Client: The target is a bacterial Sel1 repeat family protein: MPTLIDAIDRLDAGDWDGAHDIAQDDDSKDGAWLHAHIHRVEGDQGNAAYWYSRAGRAPFTGTFEEERAEMRHAFTG
The starting antibody Fv, numbered sequentially along each chain, is: VH: QVQLVQSGAEVKKPGASVKVSCKASGYTFDHASLNWMRQAPGQGLEWMGWIIIVIGLTTYADKFQGRVTFTLDTSISTAYMELSRLRSDDTAVYYCAREEYKSGRKKVYWGQGTLVTVSS VL: DVVMTQSPLSLPVTLGQPASISCRSSQSLRTSGVYSLLHWYLQKPGQSPQLLIYLVSKRASGVPDRFSGSGSGTDFTLKISRVEAEDVGVYYCMQRLQDPYTFGQGTKLEIK

Modelled complex:
């Protein structure tokens, strides 16, 4: 089964759709955070806001790379 | 399978308000942003804002802030866009559009459009 | 606002021939990744717009592979390898980097 870390790797490689498929199938708060970021990357501010809310988080204000680094840290801990 | 059906054409006088409905059918609301756009006759597209259907969160483009309101009636799967203090340059076809990710690819469903004509 | 400029505005084309539409933004649409937040829509005569390409080059559901997109930063291109009668309509590029989301003026593709 692909992990949330696998999804971040796909997103970094330009595989937006593959990353989205993984996040879409995850119902955790960490999955919701990743899902928000994926929509942030494509410029869908509305869906990003929704998924940040589901994750219990404010929208991230740093760079995309900073957010992915924070997610990697959080998802491996 | 998703359909967005909008209310019919309207003719309004300057200073009035209009409320355009957008009814979803073929499924129940599950999530999604619903975007509102307009297109003046012979012109290009203009984005007005979005609403997150399940939580009612909204954003309005600055140009429309203070004149536009997006609302929902989830019991009948219907979203509304109300534009107040109408001017002749608000004459346009108004669209709702719902973004969806399906089968590993993005798809956007659009309503058929609602012509609003503002004339004295 | 980010201004999106399309070229040409009118594109007569012979059936079966390729077509190319250019879109330029007034500022870079590139994020700090490999992505640029540029999308393409097609509005066929008498119809609502439809998403054609998202994130520069990714085809939306149901879009045939004769459509392709390329570019980055400020310069983007939509190509149709062999134009068919059903491709007639107005093509718009759209940026989603910042509010308000903005569209190009449109390119009207016609069969000559």
């Amino acid at each position: 089964m692909p992990t949330l870390i696998d999804a971040i790797d796909r997103l970094d490689a330009g595989d937006w759709d593959g990353a989205h498929d993984i996040a879409q199938d995850d119902d955790s708060k960490d999955g919701a955070w990743l899902h928000a970021h994926i929509h942030r990357v494509e410029g869908d501010q509305g869906n990003a806001a929704y998924w940040y809310s589901r994750a219990g988080r404010a929208p991230f204000t740093g760079t995309f790379e900073e957010e992915r680094a924070e997610m990697r840290h959080a998802f491996t801990g | 399978q998703v359909q967005l059906v909008q209310s019919g054409a309207e003719v309004k006088k300057p200073g009035a308000s209009v409320k355009v409905s957008c009814k979803a059918s073929g499924y129940t609301f599950d999530h999604a942003s619903l975007n509102w756009m307009r297109q003046a006759p012979g012109q290009g597209l203009e984005w007005m804002g979005w609403i997150i259907i399940v939580i009612g969160l909204t954003t309005y483009a600055d140009k429309f802030q203070g004149r536009v309101t997006f609302t929902l009636d989830t019991s009948i799967s219907t979203a509304y866009m109300e534009l107040s203090r109408l001017r002749s340059d608000d004459t346009a076809v108004y669209y709702c559009a719902r973004e969806e990710y399906k089968s590993g690819r993005k798809k956007v469903y659009w309503g058929q459009g609602t012509l609003v004509t503002v004339s004295s | 606002d980010v201004v999106m400029t399309q070229s040409p505005l009118s594109l007569p084309v012979t059936l079966g021939q390729p077509a190319s539409i250019s879109c330029r933004s007034s500022q870079s649409l590139r994020t700090s990744g490999v992505y640029s937040l540029l999308h393409w829509y097609l509005q066929k005569p008498g119809q609502s717009p439809q998403l054609l390409i998202y994130l520069v080059s990714k085809r939306a559901s149901g879009v045939p592979d004769r459509f392709s997109g390329s570019g980055s930063g400020t310069d983007f291109t939509l190509k149709i390898s062999r134009v068919e009668a059903e491709d007639v309509g107005v093509y718009y590029c759209m940026q989603r980097l910042q509010d308000p989301y903005t569209f190009g003026q449109g390119t009207k593709l016609e069969i000559k």

Consultant: All structures and binding effects here are computed predictions, not measurements.

Client: With H: and L: marking the binder's heavy and light chains, and target residues unprefixed, what does L:G33D do?

Consultant: Predicted binding is weaker. This CDR-L1 glycine hydrogen-bonds to E65 through its backbone, and the variant has no reliable pose. Aspartate may be repelled by E65, or the loop may need glycine's flexibility. The starting design remains the template.

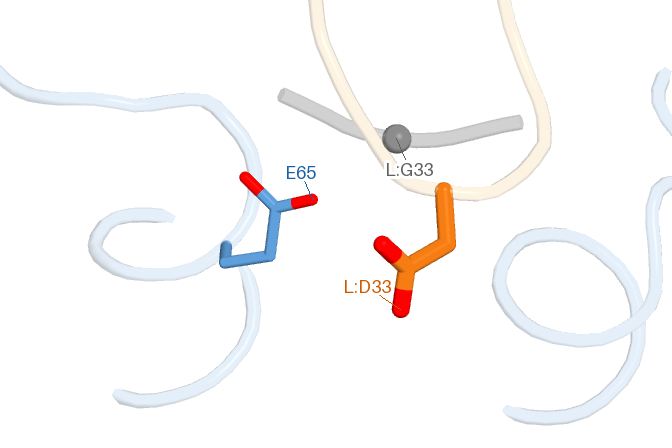
L:G33D near target E65, with the old residue gray, the new one orange and the target's residues blue. In every panel, a dashed line is a polar contact in that particular model; the text goes by what most predictions agree on, which may be fewer bonds.

Client: What about L:K58R, in CDR-L2?

Consultant: It brings a large predicted loss. The lysine hydrogen-bonds to the backbone of G14 and rests against W16. Arginine keeps the charge but has a broader tip. The variant cannot be placed with confidence, so the cause is unclear.

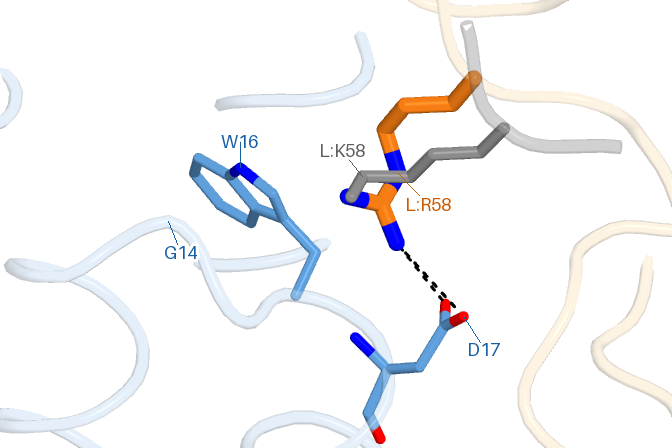
L:K58R beside target G14, W16 and D17.

Client: How does L:S32K + L:Y54F + L:R96E fare?

Consultant: Predicted affinity falls sharply, and no dependable pose emerges. In the template, L:S32 hydrogen-bonds to E65, the framework residue L:Y54 hydrogen-bonds to D17, and L:R96 forms salt bridges with E42 and D44. Phenylalanine removes a hydroxyl, and glutamate puts negative charge near acids. Either could hurt, but no replacement can be blamed individually.

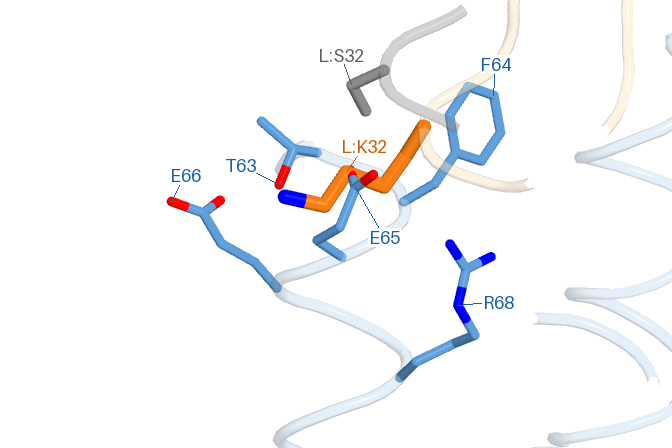
L:S32K, laid onto the template's pose, near target F64, E65 and R68.

Client: And H:Y101Q + L:R96K + L:D99H?

Consultant: Predicted binding is about the same, so the template stays. In CDR-H3, glutamine retains the tyrosine's contact with W16 and H20 and a hydrogen bond to D17, loses D21, and bonds to Q24 through its backbone. In CDR-L3, lysine sits against G43 without arginine's salt bridges. Histidine leans on Q45 instead of hydrogen-bonding to it, while L:Y101 stops packing there. These changes may each be mild, or they may cancel.

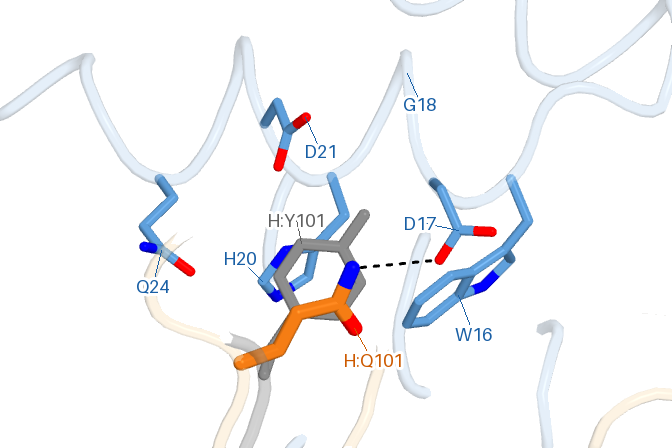
H:Y101Q among target W16, D17, H20, D21 and Q24.

Client: What happens with H:V54F + L:L37R + L:K58F?

Consultant: Predicted binding is much weaker. Originally H:V54 touches Y50, L:L37 lies across V41, E42 and G43, and L:K58 bonds to the G14 backbone. The bulkier replacements could crowd the interface, and phenylalanine cannot supply lysine's hydrogen bond. The variant's pose is uncertain, and the effects cannot be separated.

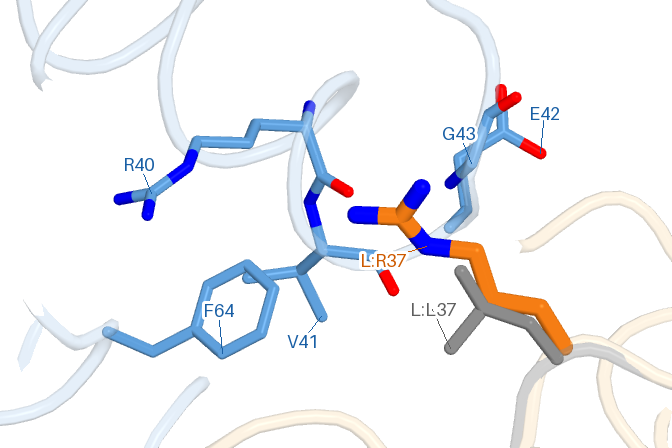
L:L37R, laid onto the template's pose, near target V41, E42 and G43.

Client: What does L:L97I do in CDR-L3?

Consultant: Predicted affinity decreases steeply. The leucine only grazes Q45, and the variant has no trustworthy pose, so contacts do not explain this. Isoleucine branches closer to the backbone, which might disturb the loop's shape.

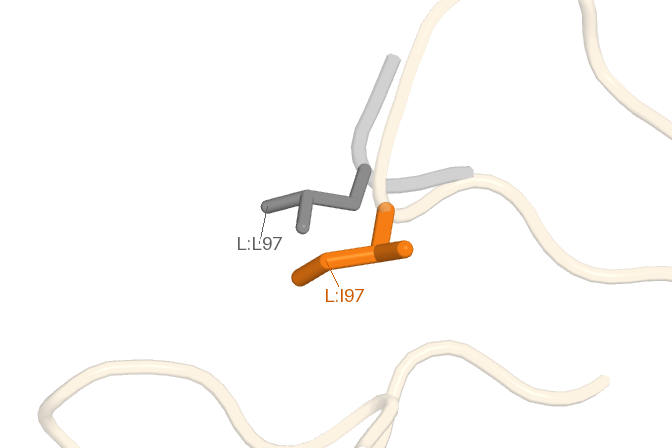
L:L97I, with no target residue close enough to be drawn.

Client: How about L:Y35L, in CDR-L1?

Consultant: The predicted loss is large. Tyrosine nestles among L11, G14, W16 and V41 and hydrogen-bonds to the L11 backbone. The variant cannot be positioned reliably, but leucine, shorter and without a hydroxyl, probably cannot both fill that space and make the bond.

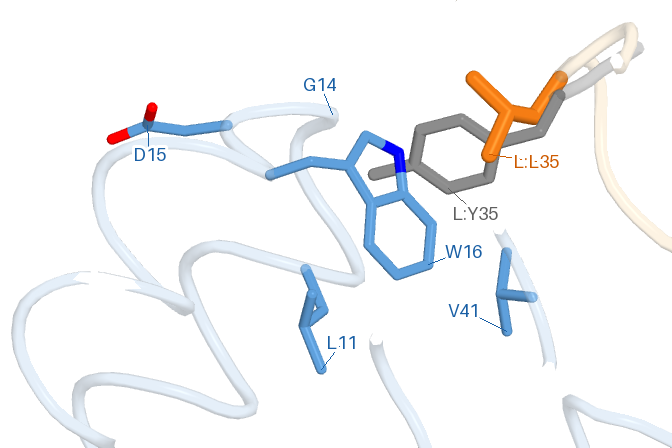
L:Y35L among target L11, G14, W16 and V41.

Client: And L:D99I?

Consultant: Predicted affinity falls a long way. The CDR-L3 aspartate hydrogen-bonds to Q45, and no clear pose emerges with isoleucine. The earlier variant containing histidine also gave up that bond without a net loss, so the trouble may be a branched, nonpolar side chain at a polar spot.

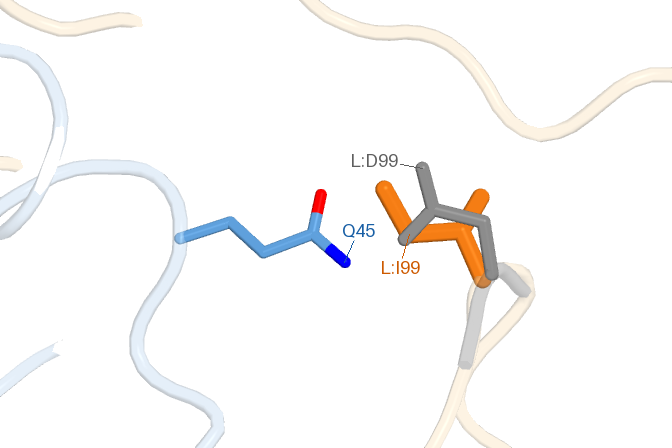
L:D99I next to target Q45.

Client: What comes of H:A32G + H:I52V + L:V56A?

Consultant: Predicted affinity rises, and this variant becomes the template. In CDR-H1, glycine brushes Y50 as well as N47. In CDR-H2, valine keeps isoleucine's packing against G46 and Y50. Neither L:V56 nor L:A56 makes steady target contact. Meanwhile H:S33 gains a hydrogen bond to the N47 backbone. Smaller side chains may let the heavy-chain loops settle more snugly, though the credit belongs to the combination.

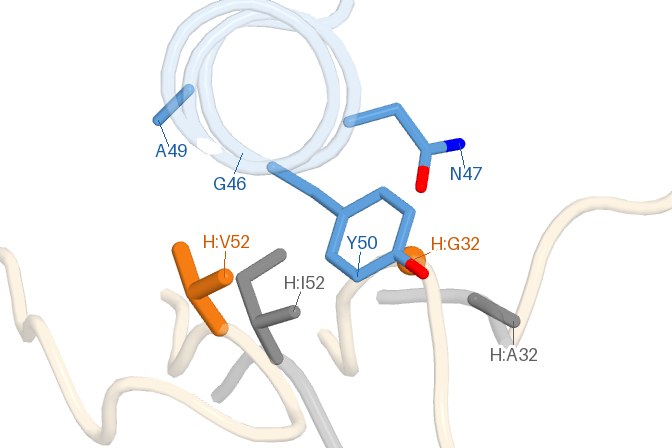
H:I52V and H:A32G near target G46, N47, A49 and Y50.

Client: On that template, what does H:V54N do?

Consultant: Predicted affinity is essentially unchanged, and valine stays. In this template the CDR-H2 valine has no persistent target contact, and asparagine makes none either, which may be why its polarity matters little.

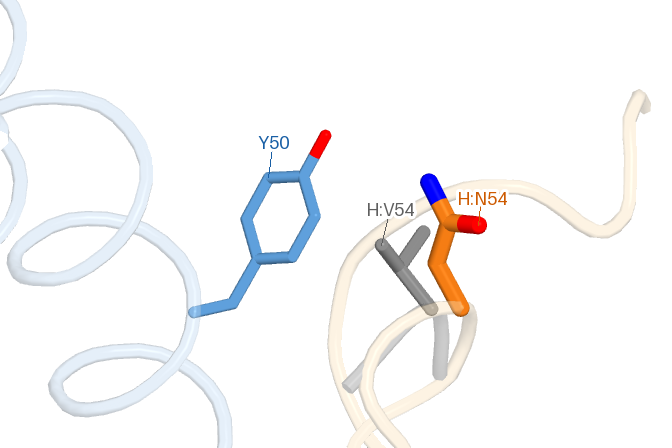
H:V54N near target Y50.

Client: What about L:R96L?

Consultant: Predicted binding is stronger, and leucine joins the template. Arginine had salt bridges with E42 and D44 and a hydrogen bond to the G43 backbone. Leucine simply rests on G43, and the bond from L:S32 to E65 disappears too. The contacts alone do not explain the gain. Burying a charge means stripping away water, and perhaps those salt bridges did not repay that cost.

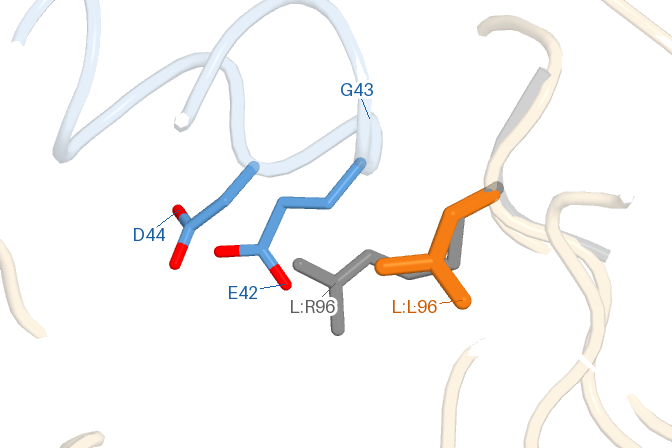
L:R96L beside target E42, G43 and D44.

Client: How does L:Y35L fare in this background?

Consultant: Again, predicted binding is far weaker. Here tyrosine bonds to the backbones of L11 and W16 while contacting L11, G14, W16 and V41. Leucine keeps only the packing against W16. Although H:S33 gains a bond to N47, H:Y101 comes off W16, L:L37 comes off G43, and L:Y54 loses its bond to D17. The tyrosine appears to anchor this whole region.

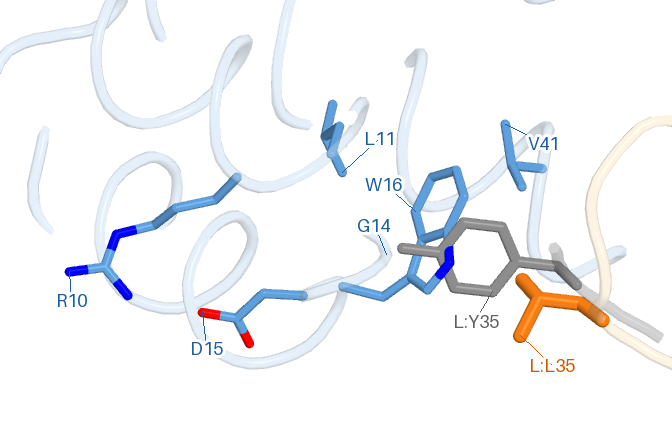
L:Y35L with target R10, L11, G14, W16 and V41.

Client: What is the effect of H:S33E, in CDR-H1?

Consultant: There is a large predicted loss. Serine lies against G46 and hydrogen-bonds with N47, with both backbones involved. The variant has no convincing pose. Glutamate is probably too long for such a close approach, and its charge would be near D44.

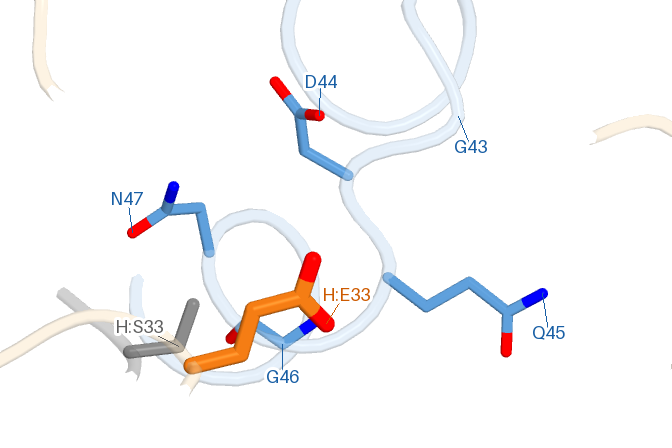
H:S33E near target D44, G46 and N47.

Client: And H:S33P?

Consultant: Predicted affinity decreases, though less severely. Proline fits against G46 and N47, but the hydrogen bonds to N47 are gone. It has neither a backbone NH nor a hydroxyl, which suggests that compactness alone is not enough here. Serine stays.

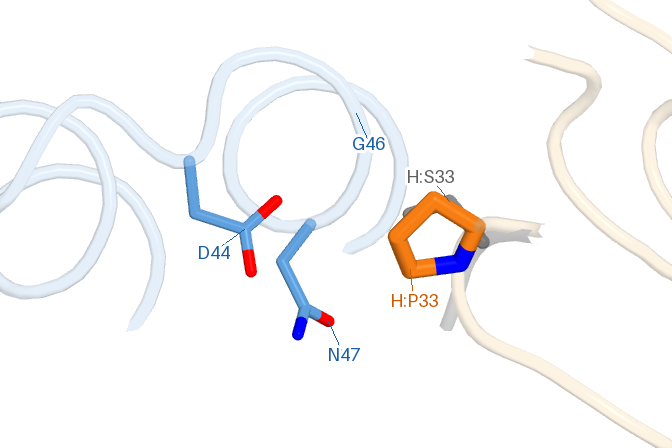
H:S33P beside target D44, G46 and N47.

Client: What does L:K58R do on the current template?

Consultant: This time predicted binding hardly changes, and lysine is retained. Arginine preserves the hydrogen bond to the G14 backbone and adds a salt bridge with D17, to no clear benefit. The same replacement gave a large predicted loss in the starting design, so its effect seems to depend on the surrounding sequence.

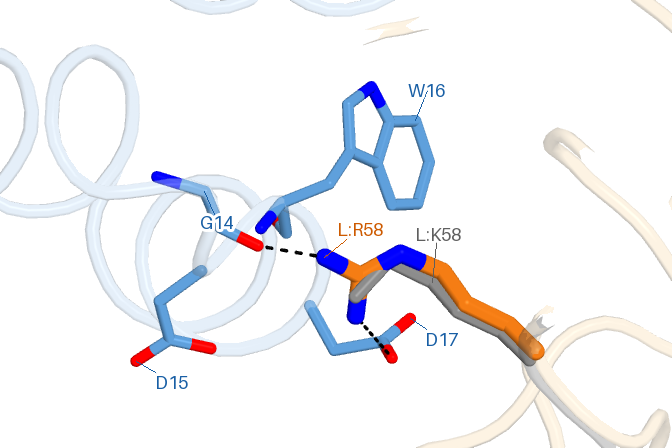
L:K58R with target G14, D15, W16 and D17.

Client: How about H:L57D + L:Y35N + L:L96R?

Consultant: Predicted affinity falls heavily, leaving the template as it is. Aspartate loses the CDR-H2 leucine's faint contact with A49. Asparagine touches and hydrogen-bonds to W16 but misses L11, G14 and V41. The restored arginine bonds to the G43 backbone without recovering its salt bridges. Elsewhere, H:Y101 loses W16 and L:Y101 loses Q45, while the H:E99 backbone gains a bond to N47. Given the L:Y35L results, removing tyrosine is a likely contributor, but this variant does not isolate it.

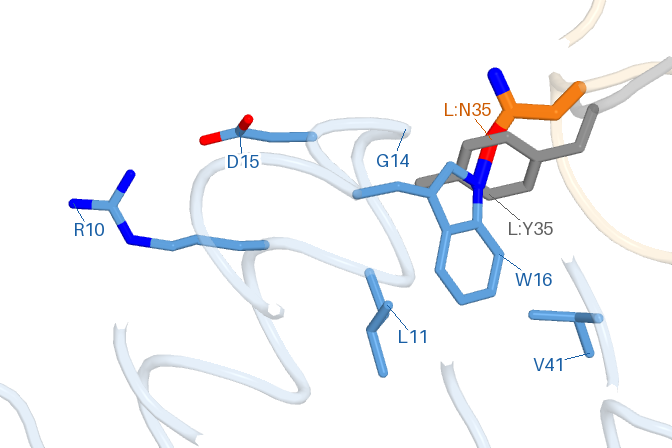
L:Y35N among target L11, G14, W16 and V41.

Client: What happens with H:D30T, in CDR-H1?

Consultant: It gives a predicted gain and is carried forward. Aspartate's backbone hydrogen-bonded to Y50, whereas threonine only skims that residue. However, H:S33 adds a bond to N47, H:V54 settles onto Y50 and H:I55 meets S53, while L:K58 loses its bond to G14. The benefit may therefore be indirect, arising from how the neighboring heavy-chain loops sit.

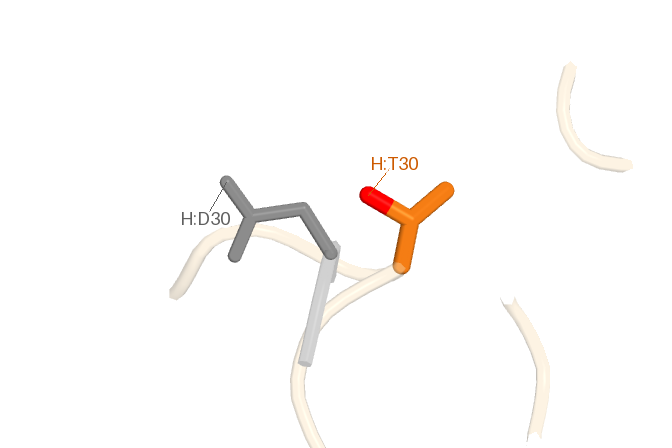
H:D30T, with no target residue near enough to be shown.

Client: Which design is best overall?

Consultant: The one carrying H:D30T + H:A32G + H:I52V + L:V56A + L:R96L. Its predicted binding is much stronger than the starting design's, and its interface is modelled with confidence. Its sequence is: VH: QVQLVQSGAEVKKPGASVKVSCKASGYTFTHGSLNWMRQAPGQGLEWMGWIVIVIGLTTYADKFQGRVTFTLDTSISTAYMELSRLRSDDTAVYYCAREEYKSGRKKVYWGQGTLVTVSS VL: DVVMTQSPLSLPVTLGQPASISCRSSQSLRTSGVYSLLHWYLQKPGQSPQLLIYLASKRASGVPDRFSGSGSGTDFTLKISRVEAEDVGVYYCMQLLQDPYTFGQGTKLEIK

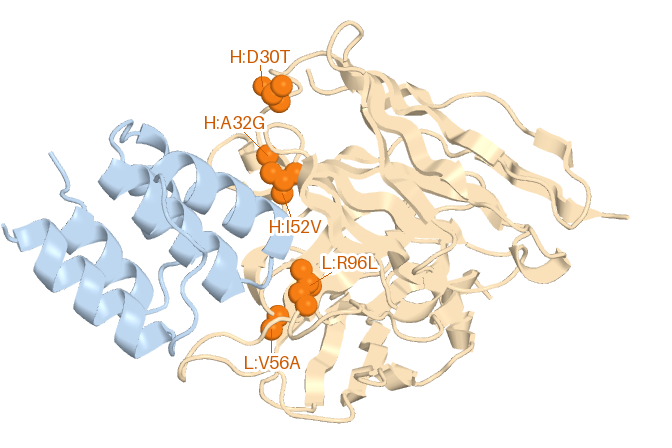
The whole final complex, with the target pale blue, the binder pale orange and side chains that differ from the start as orange spheres.

Client: So what does this target want from a binder?

Consultant: The predictions favor tyrosines around W16 and D17, where a ring can pack while a hydroxyl hydrogen-bonds. The clearest case is L:Y35, which spans L11, G14, W16 and V41. L:Y54 and H:Y101 also engage this patch, though glutamine in place of H:Y101 is tolerated in one combination.

Along G46, N47 and Y50, they favor a small hydrogen-bonding residue at H:S33, with H:W50 and H:V52 packing alongside. H:T30 helps, as do H:G32, H:V52 and L:A56 taken together.

The site is acidic, and the final model pairs H:R105 with D17 and H:K106 with E42. Yet more salt bridges do not guarantee stronger predicted binding: against G43, the nonpolar L:L96 is preferred to arginine.

The predictions argue against shortening L:Y35, putting an acid at L:G33 or H:S33, or giving H:S33 a proline. They also disfavor isoleucine at L:L97 or L:D99, even though L:L97 scarcely meets the target.